# Mutating a minibinder against a small zinc finger protein

The target was the small CPxCG-related zinc finger protein from Halobacteria.

Target sequence: MACSACSEPTIAFLIPEEYREYAPVDTPAATLCTRCLTVDPEPDAVLEDPDFSRVSDAVPTSTHAAVPLALALDLASSLATNRAAIEDLLEAVERAGTDPLLAMDRLLADPEIDPQIDLERRRHQLEQFLY

Starting binder: SKEREKLAEKIIETLFFILDLIEKNAKKAAKAKKEAKGNKKAYKLRKKLLSDPEENLENFRKYLEKNKGILPEEDVEFFKAEYEKDLKIYKELQ

Predicted structure:
Amino acid sequence: MACSACSEPTIAFLIPEEYREYAPVDTPAATLCTRCLTVDPEPDAVLEDPDFSRVSDAVPTSTHAAVPLALALDLASSLATNRAAIEDLLEAVERAGTDPLLAMDRLLADPEIDPQIDLERRRHQLEQFLY
Amino acid sequence: SKEREKLAEKIIETLFFILDLIEKNAKKAAKAKKEAKGNKKAYKLRKKLLSDPEENLENFRKYLEKNKGILPEEDVEFFKAEYEKDLKIYKELQ
Repeated sequence: MACSACSEPTIAFLIPEEYREYAPVDTPAATLCTRCLTVDPEPDAVLEDPDFSRVSDAVPTSTHAAVPLALALDLASSLATNRAAIEDLLEAVERAGTDPLLAMDRLLADPEIDPQIDLERRRHQLEQFLY
Repeated sequence: SKEREKLAEKIIETLFFILDLIEKNAKKAAKAKKEAKGNKKAYKLRKKLLSDPEENLENFRKYLEKNKGILPEEDVEFFKAEYEKDLKIYKELQ
């Protein structure tokens, strides 16, 4: 499965019902790009357990943290529109035991990650106005 | 006061909305510039797309100046820094 934005490989993951409202399309699954972190809808629900290490060691291995983190990063392309949703998702990452700002710092340090957004700018903005 | 805090929140949201518009238009202009190497029609499209960043940069500056008395000084300085970053990007796209 290739990323819609940069054509790099993707991994597929199921979207828990509690997070379906944060996905761009109401589908049972989504894909996360292993390079640019773009989230695309996946209409098929039959998936193996995702291996987030294929994206980066910076991504939590637990889906309870990784899924809301992936959705929040994708929504961060428009902070004004998505601020409340991002706040909810980052809180879920925290409840799952992951520091979302630290995870973003580790992603910024990963040379294989080339986000579509200016992740450093977004991390700074999120720190200033959510924390 | 609670009313003043709610007003400040709306101002901050508006400032981020304008920042998002500037960034989206800069991305469109950068894409058009990449496509415009050696193509005069694409160059004209690039200049048209850049006009939105100029307008949005000025709207951002005016809105921040008008409302800076309501915001904490730290937030005003943050948004001034964001403006300077976007202005630099715009100048690089020229």

Every structure and outcome here comes from computer prediction, with nothing measured at the bench.

## 1. E23H + K27R

In the starting binder, the first parent, helix 1 residue E23 formed a salt bridge with target R122, while K27 grazed target Q116. Mutating both was predicted to diminish binding sharply. The candidate could not be placed reliably on the target. Losing an acid opposite an arginine was a plausible cause, though the two mutations could not be separated.

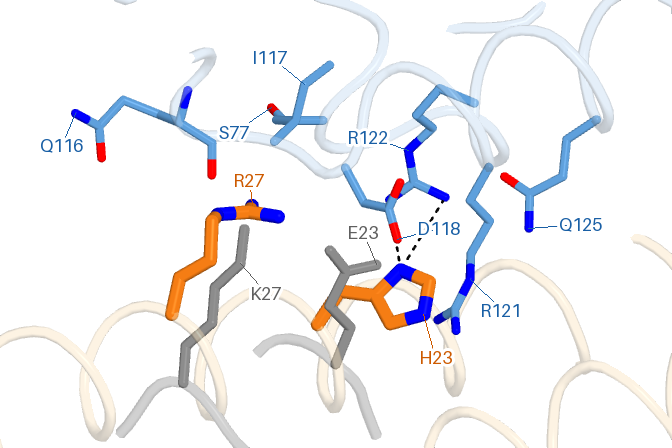
E23H + K27R near target Q116, R121 and R122, with old side chains gray, new ones orange and target residues blue. These views use one predicted model apiece and draw its polar contacts as dashes; the description keeps to bonds found in a majority of the models.

## 2. F16L + D20S

Also on helix 1, F16 lay against target L79, A80, Q125 and F129. D20 hydrogen-bonded to target S78 and the backbone of L79 and A80. This candidate was a far poorer predicted binder, with no dependable pose. Serine lacks aspartate's charge and reach, which may have undone its grip on that loop.

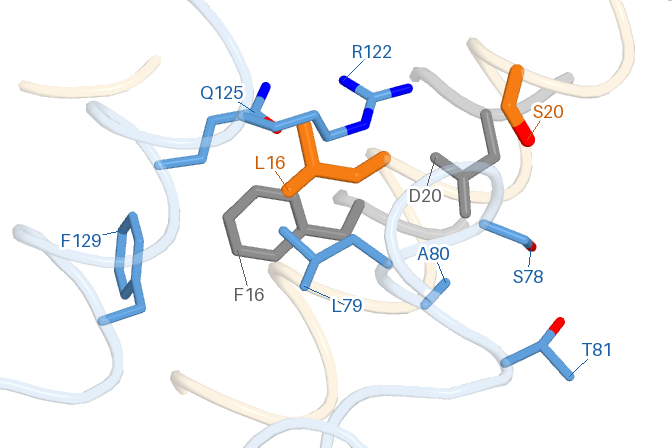
F16L + D20S laid onto the parent's pose, near target S78, L79, A80 and F129.

## 3. E13W + D75H

E13, on helix 1, only brushed target A80 and R83. D75, on helix 4, hydrogen-bonded to target Q128 and touched F129. Predicted binding improved, and this candidate became the parent.

W13 settled against target L79, A80, R83 and L130, while H75 kept only the F129 contact. Binder D20 traded its bond to S78 for bonds to T81. The broad tryptophan ring probably helped by covering nonpolar surface, although neither mutation was tested alone.

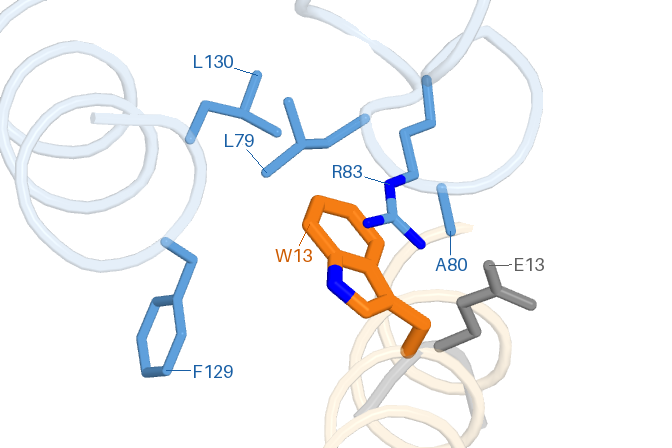
E13W with target L79, A80, R83, F129 and L130.

## 4. D20T + K85E

D20 now hydrogen-bonded to the target backbone from L79 to T81 and to the T81 side chain. K85, on helix 4, leaned on target R121 despite their like charges. The pair was expected to reduce affinity greatly. T20 merely touched S78, and E85 found no stable partner. The lost loop bonds likely outweighed any relief of repulsion.

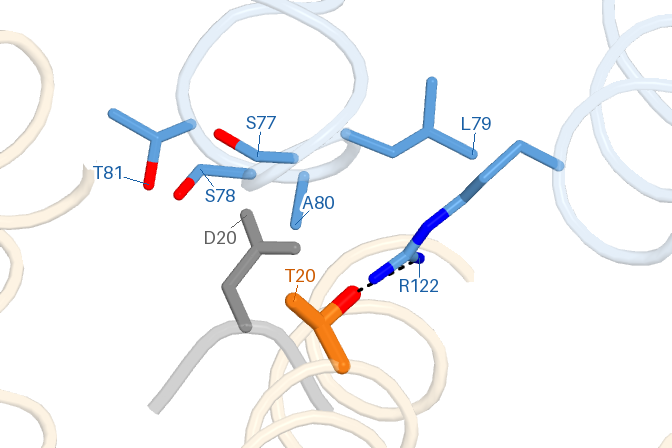
D20T beside target S78, L79, A80 and T81.

## 5. E9L + K24R

On helix 1, E9 made a salt bridge with target R83, and K24 skimmed target S78 and T81. Predicted binding fell steeply. L9 made no lasting contact, R24 scarcely reached S78, and binder D20 lost its bonds to T81. Leucine cannot pair with arginine's charge, which may explain part of the drop.

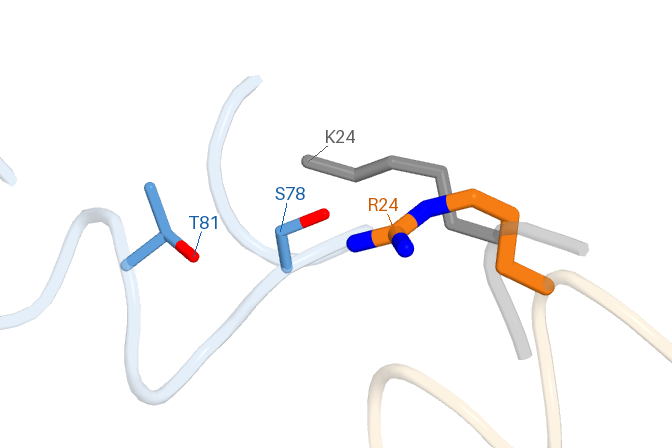
K24R near target S78 and T81.

## 6. K24I + E82I

K24 sat at the fringe of the target loop, whereas E82, on helix 4, had a salt bridge to target R121 and a hydrogen bond to Q125. With isoleucine at both sites, the design was a much poorer predicted binder, and its placement was uncertain. Perhaps the short, branched I82 gave up polar bonds without supplying enough packing in return.

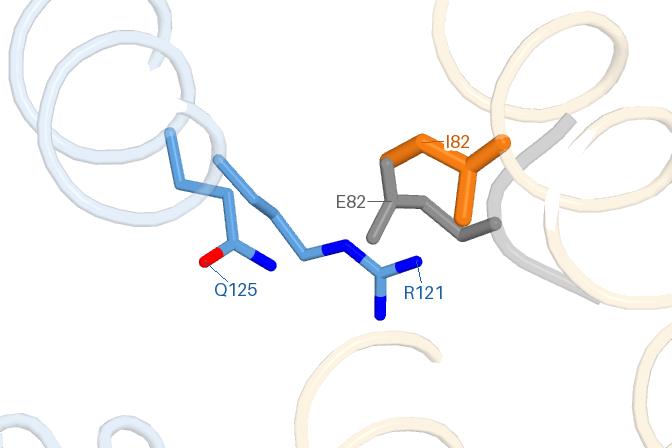
E82I facing target R121 and Q125.

## 7. W13K + F78Y

W13 covered target L79, A80, R83 and L130, and helix 4's F78 nestled among target H124, Q125, Q128 and F129. These mutations were predicted to diminish binding. Y78 kept its neighbors and added a hydrogen bond to Q125, but K13 retained only A80, and binder D20 lost its backbone bonds to L79 and A80. Removing the tryptophan looked like the costlier change.

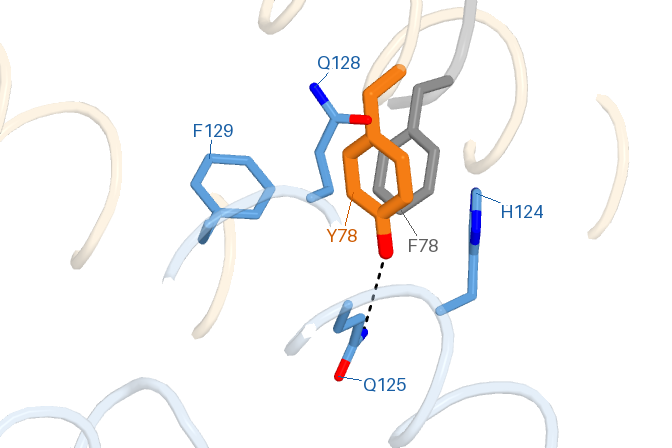
F78Y among target H124, Q125, Q128 and F129.

## 8. E23K + K85E

Binder E23 paired with target R122, and K85 rested against target R121. Reversing both charges was expected to reduce affinity severely. K23 only grazed S77, while E85 touched R121 without forming a salt bridge. As in candidate 1, the result suggested that this arginine-bearing surface favored an acid at position 23.

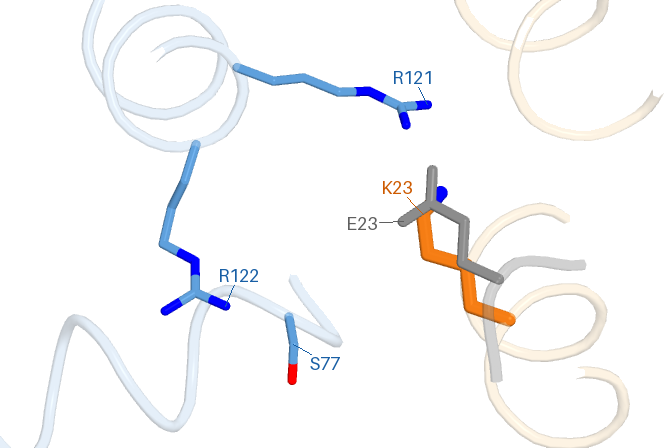
E23K near target S77, R121 and R122.

## 9. F16W + F79V

Binder F16 and F79 both met target F129, from helices 1 and 4 respectively, and F16 also touched L79 and Q125. Predicted binding was greatly reduced. No trustworthy pose emerged, so the cause was unclear: tryptophan might have crowded the site, or valine might have left a gap beside F129.

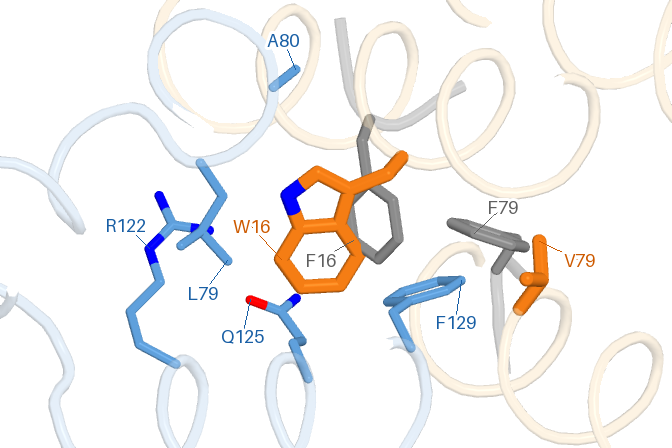
F16W + F79V with target L79, Q125 and F129.

## 10. D20E + K85E

D20 held the target's L79 to T81 backbone, and K85 lay beside target R121. The candidate was a far poorer predicted binder. E20 touched S78 but lost the hydrogen bonds, while E85 sat near the similarly charged target D118. Charge alone seemed insufficient at position 20, where one extra carbon may have misplaced the carboxylate.

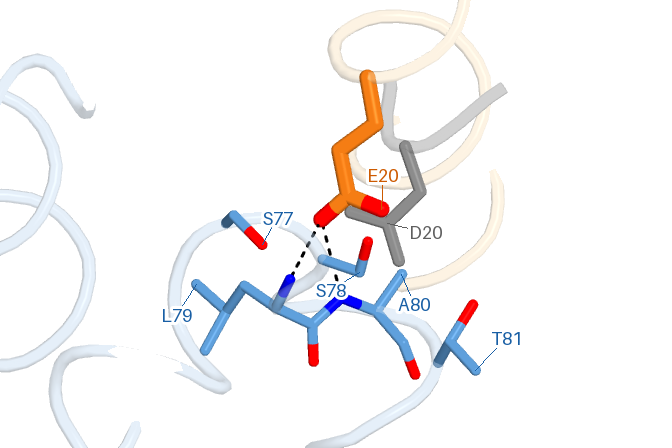
D20E alongside target residues S77 to T81.

## 11. F78Y + F79Y

Both binder phenylalanines touched target F129, with F78 also reaching H124, Q125 and Q128. Adding a hydroxyl to each was predicted to diminish binding drastically, and no reliable arrangement was found. Y78 had kept its contacts in candidate 7, so suspicion fell on Y79, whose hydroxyl may have been awkward in nonpolar surroundings.

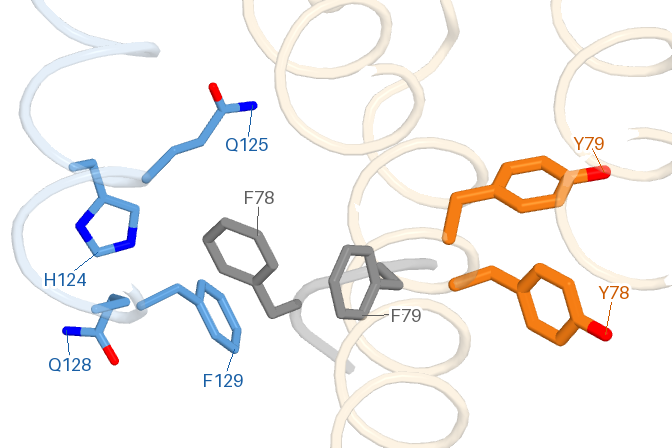
F78Y + F79Y laid onto the parent's pose, with target H124, Q125, Q128 and F129.

## 12. D20W + H75R

Binder D20 bonded to the target loop, and H75 rested on target F129. Replacing them was expected to reduce affinity heavily. The pose became uncertain. Tryptophan is bulky and cannot accept backbone hydrogen bonds as aspartate does, a likely problem whatever R75 contributed.

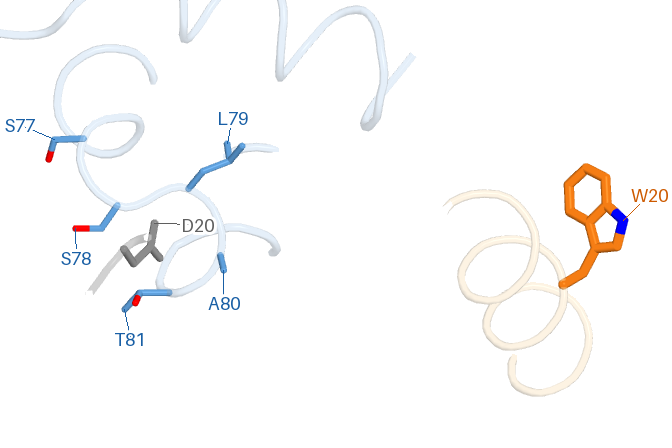
D20W laid onto the parent's pose, beside target S77 to T81.

## 13. F78S + F79Q

Binder F78 and F79 presented aromatic rings to the target helix carrying F129. With polar residues in their place, predicted binding dropped sharply. The candidate had no credible pose, probably because so much hydrophobic packing had been removed at once.

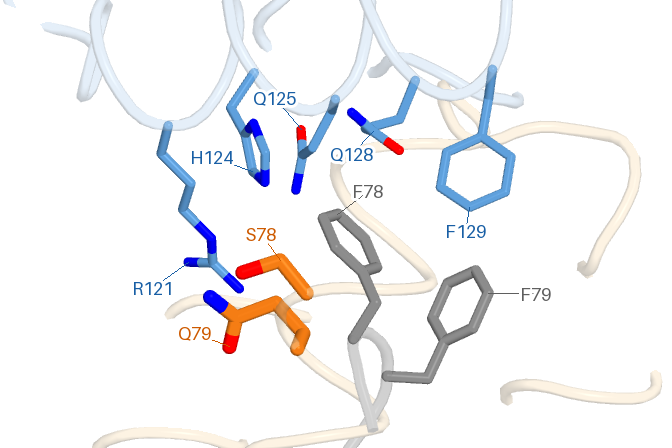
F78S + F79Q laid onto the parent's pose, near target H124, Q125, Q128 and F129.

## 14. F16I + H75Y

F16 contacted target L79, Q125 and F129, while H75 touched F129 alone. Predicted binding was essentially unchanged, and the parent was kept. I16 met L79, A80 and F129, and Y75 reached Q128 as well as F129. Binder K24 and K27 gained hydrogen bonds to the target as D20 lost those to T81. Position 16 apparently did not require a ring.

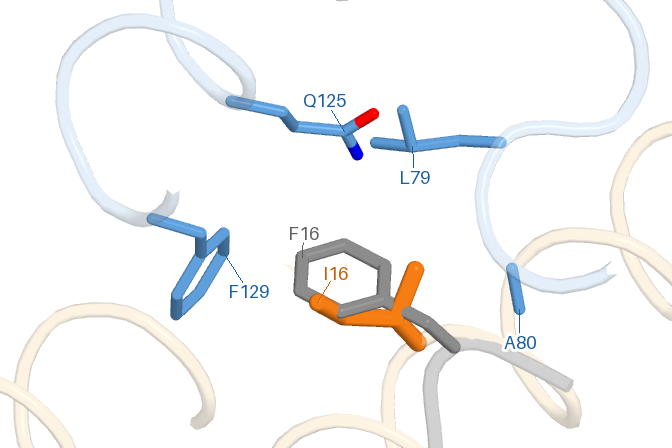
F16I with target L79, A80, Q125 and F129.

## 15. D20Q + F79L

Binder D20 gripped the target backbone from L79 to T81, and F79 adjoined target F129. This combination was a much poorer predicted binder. Yet Q20 still bonded to the L79 and A80 backbone, and L79 of the binder still touched F129. The contacts did not readily explain so large a loss; the missing charge or the smaller hydrophobic side chain may have mattered.

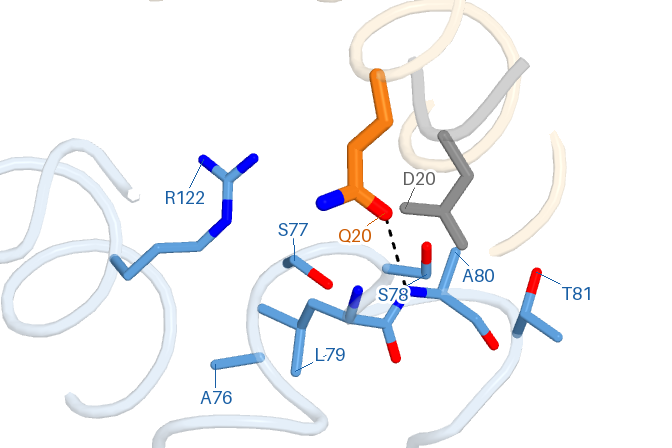
D20Q near target S78, L79, A80 and R122.

## 16. F17W + F78L

F17, on helix 1, lightly touched target A80 and T81, while F78 spanned target H124, Q125, Q128 and F129. The mutations were predicted to diminish binding strongly. W17 made firmer contact with A80, but binder L78 reached only H124 and F129. Leucine probably covered this helical face less well than a flat ring.

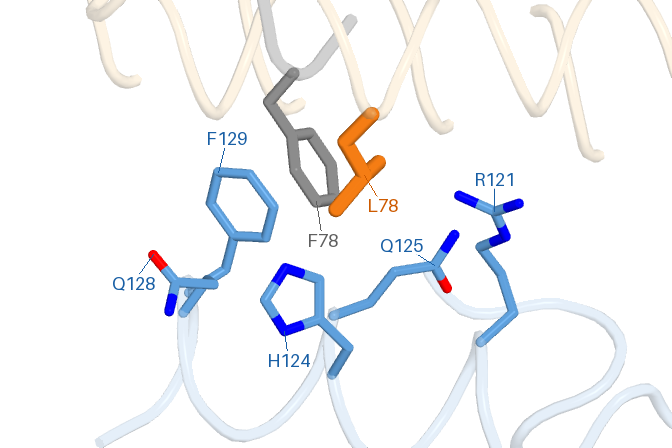
F78L facing target H124, Q125, Q128 and F129.

## 17. F17L + D20R

Binder F17 skirted target A80 and T81, next to D20 and its backbone bonds. Predicted binding was far lower, and the binder's position could not be established. Arginine donates hydrogen bonds where aspartate had accepted them, and it may also have been repelled by target R122.

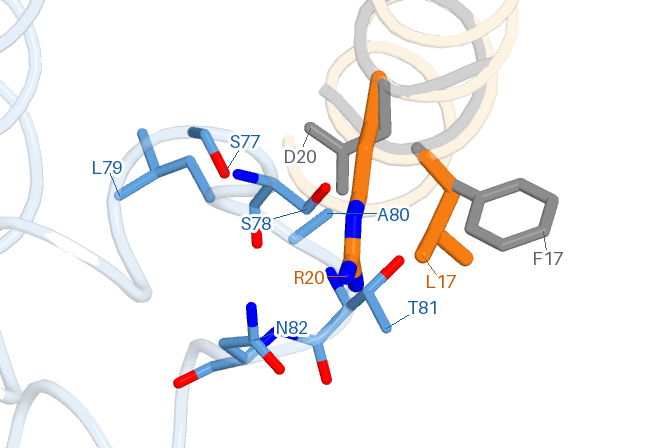
F17L + D20R laid onto the parent's pose, beside target S77 to N82.

## 18. F16I + E82W

F16 touched target L79, Q125 and F129, and E82 made polar bonds to target R121 and Q125. This pair was expected to enhance affinity greatly and was carried forward.

I16 kept L79 and F129, while W82 spread across R121, H124, Q125 and F129. Binder D20 lost its T81 bonds but gained a salt bridge to R122. Because F16I had appeared in the neutral candidate 14, W82 was the likelier driver, though it was never tested alone. Its large ring may have repaid the lost polar bonds as I82 could not, perhaps helped by room that I16 freed near Q125.

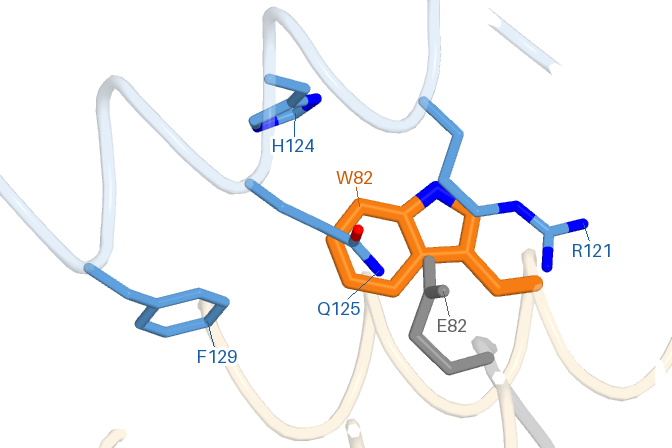
E82W against target R121, H124, Q125 and F129.

## What the target favored

Candidate 18 was the best design overall, carrying E13W + F16I + D75H + E82W. It was a far better predicted binder than the start, with a confidently modelled interface.

Final binder: SKEREKLAEKIIWTLIFILDLIEKNAKKAAKAKKEAKGNKKAYKLRKKLLSDPEENLENFRKYLEKNKGILPEEHVEFFKAWYEKDLKIYKELQ

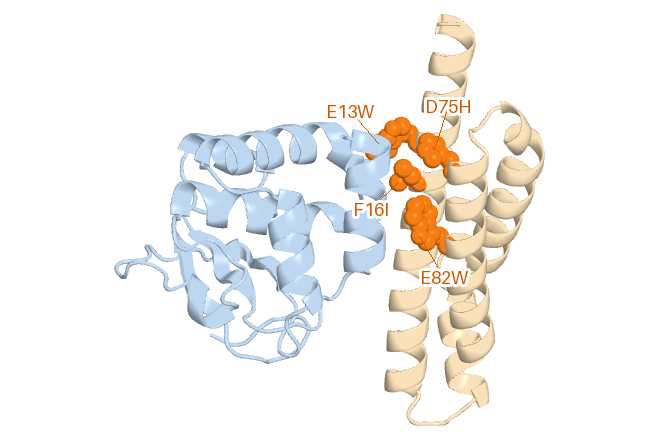
The final complex, with the target pale blue, the binder pale orange and side chains that differ from the start as orange spheres.

Mutations always came in pairs, so preferences at single positions remained inferences. The predictions favored a hydrophobic cluster around target F129, built from binder I12, W13, I16, H75, F79 and W82. Tryptophan suited position 13, by target L79 and L130, and position 82, by target R121 and H124. Position 16 accepted phenylalanine or isoleucine, while 78 and 79 did best as phenylalanine.

Around that cluster, the predictions favored acids. Binder D20 bonded to the backbone of target L79 and A80 and paired with R122, and every candidate that replaced it fared far worse. Binder E9 paired with target R83, E23 with R121 and R122, and D86 with R121. At the rim, binder K24, K27 and K85 reached target S78, Q116 and D118, respectively.

The predictions argued against replacing D20, even with glutamate, removing the acids at 9 or 23, and putting smaller or polar side chains at 13, 78 or 79. No candidate with glutamate at 85 was favored either. The salt bridge at 82 was dispensable in the design that put a broad aromatic ring in its place.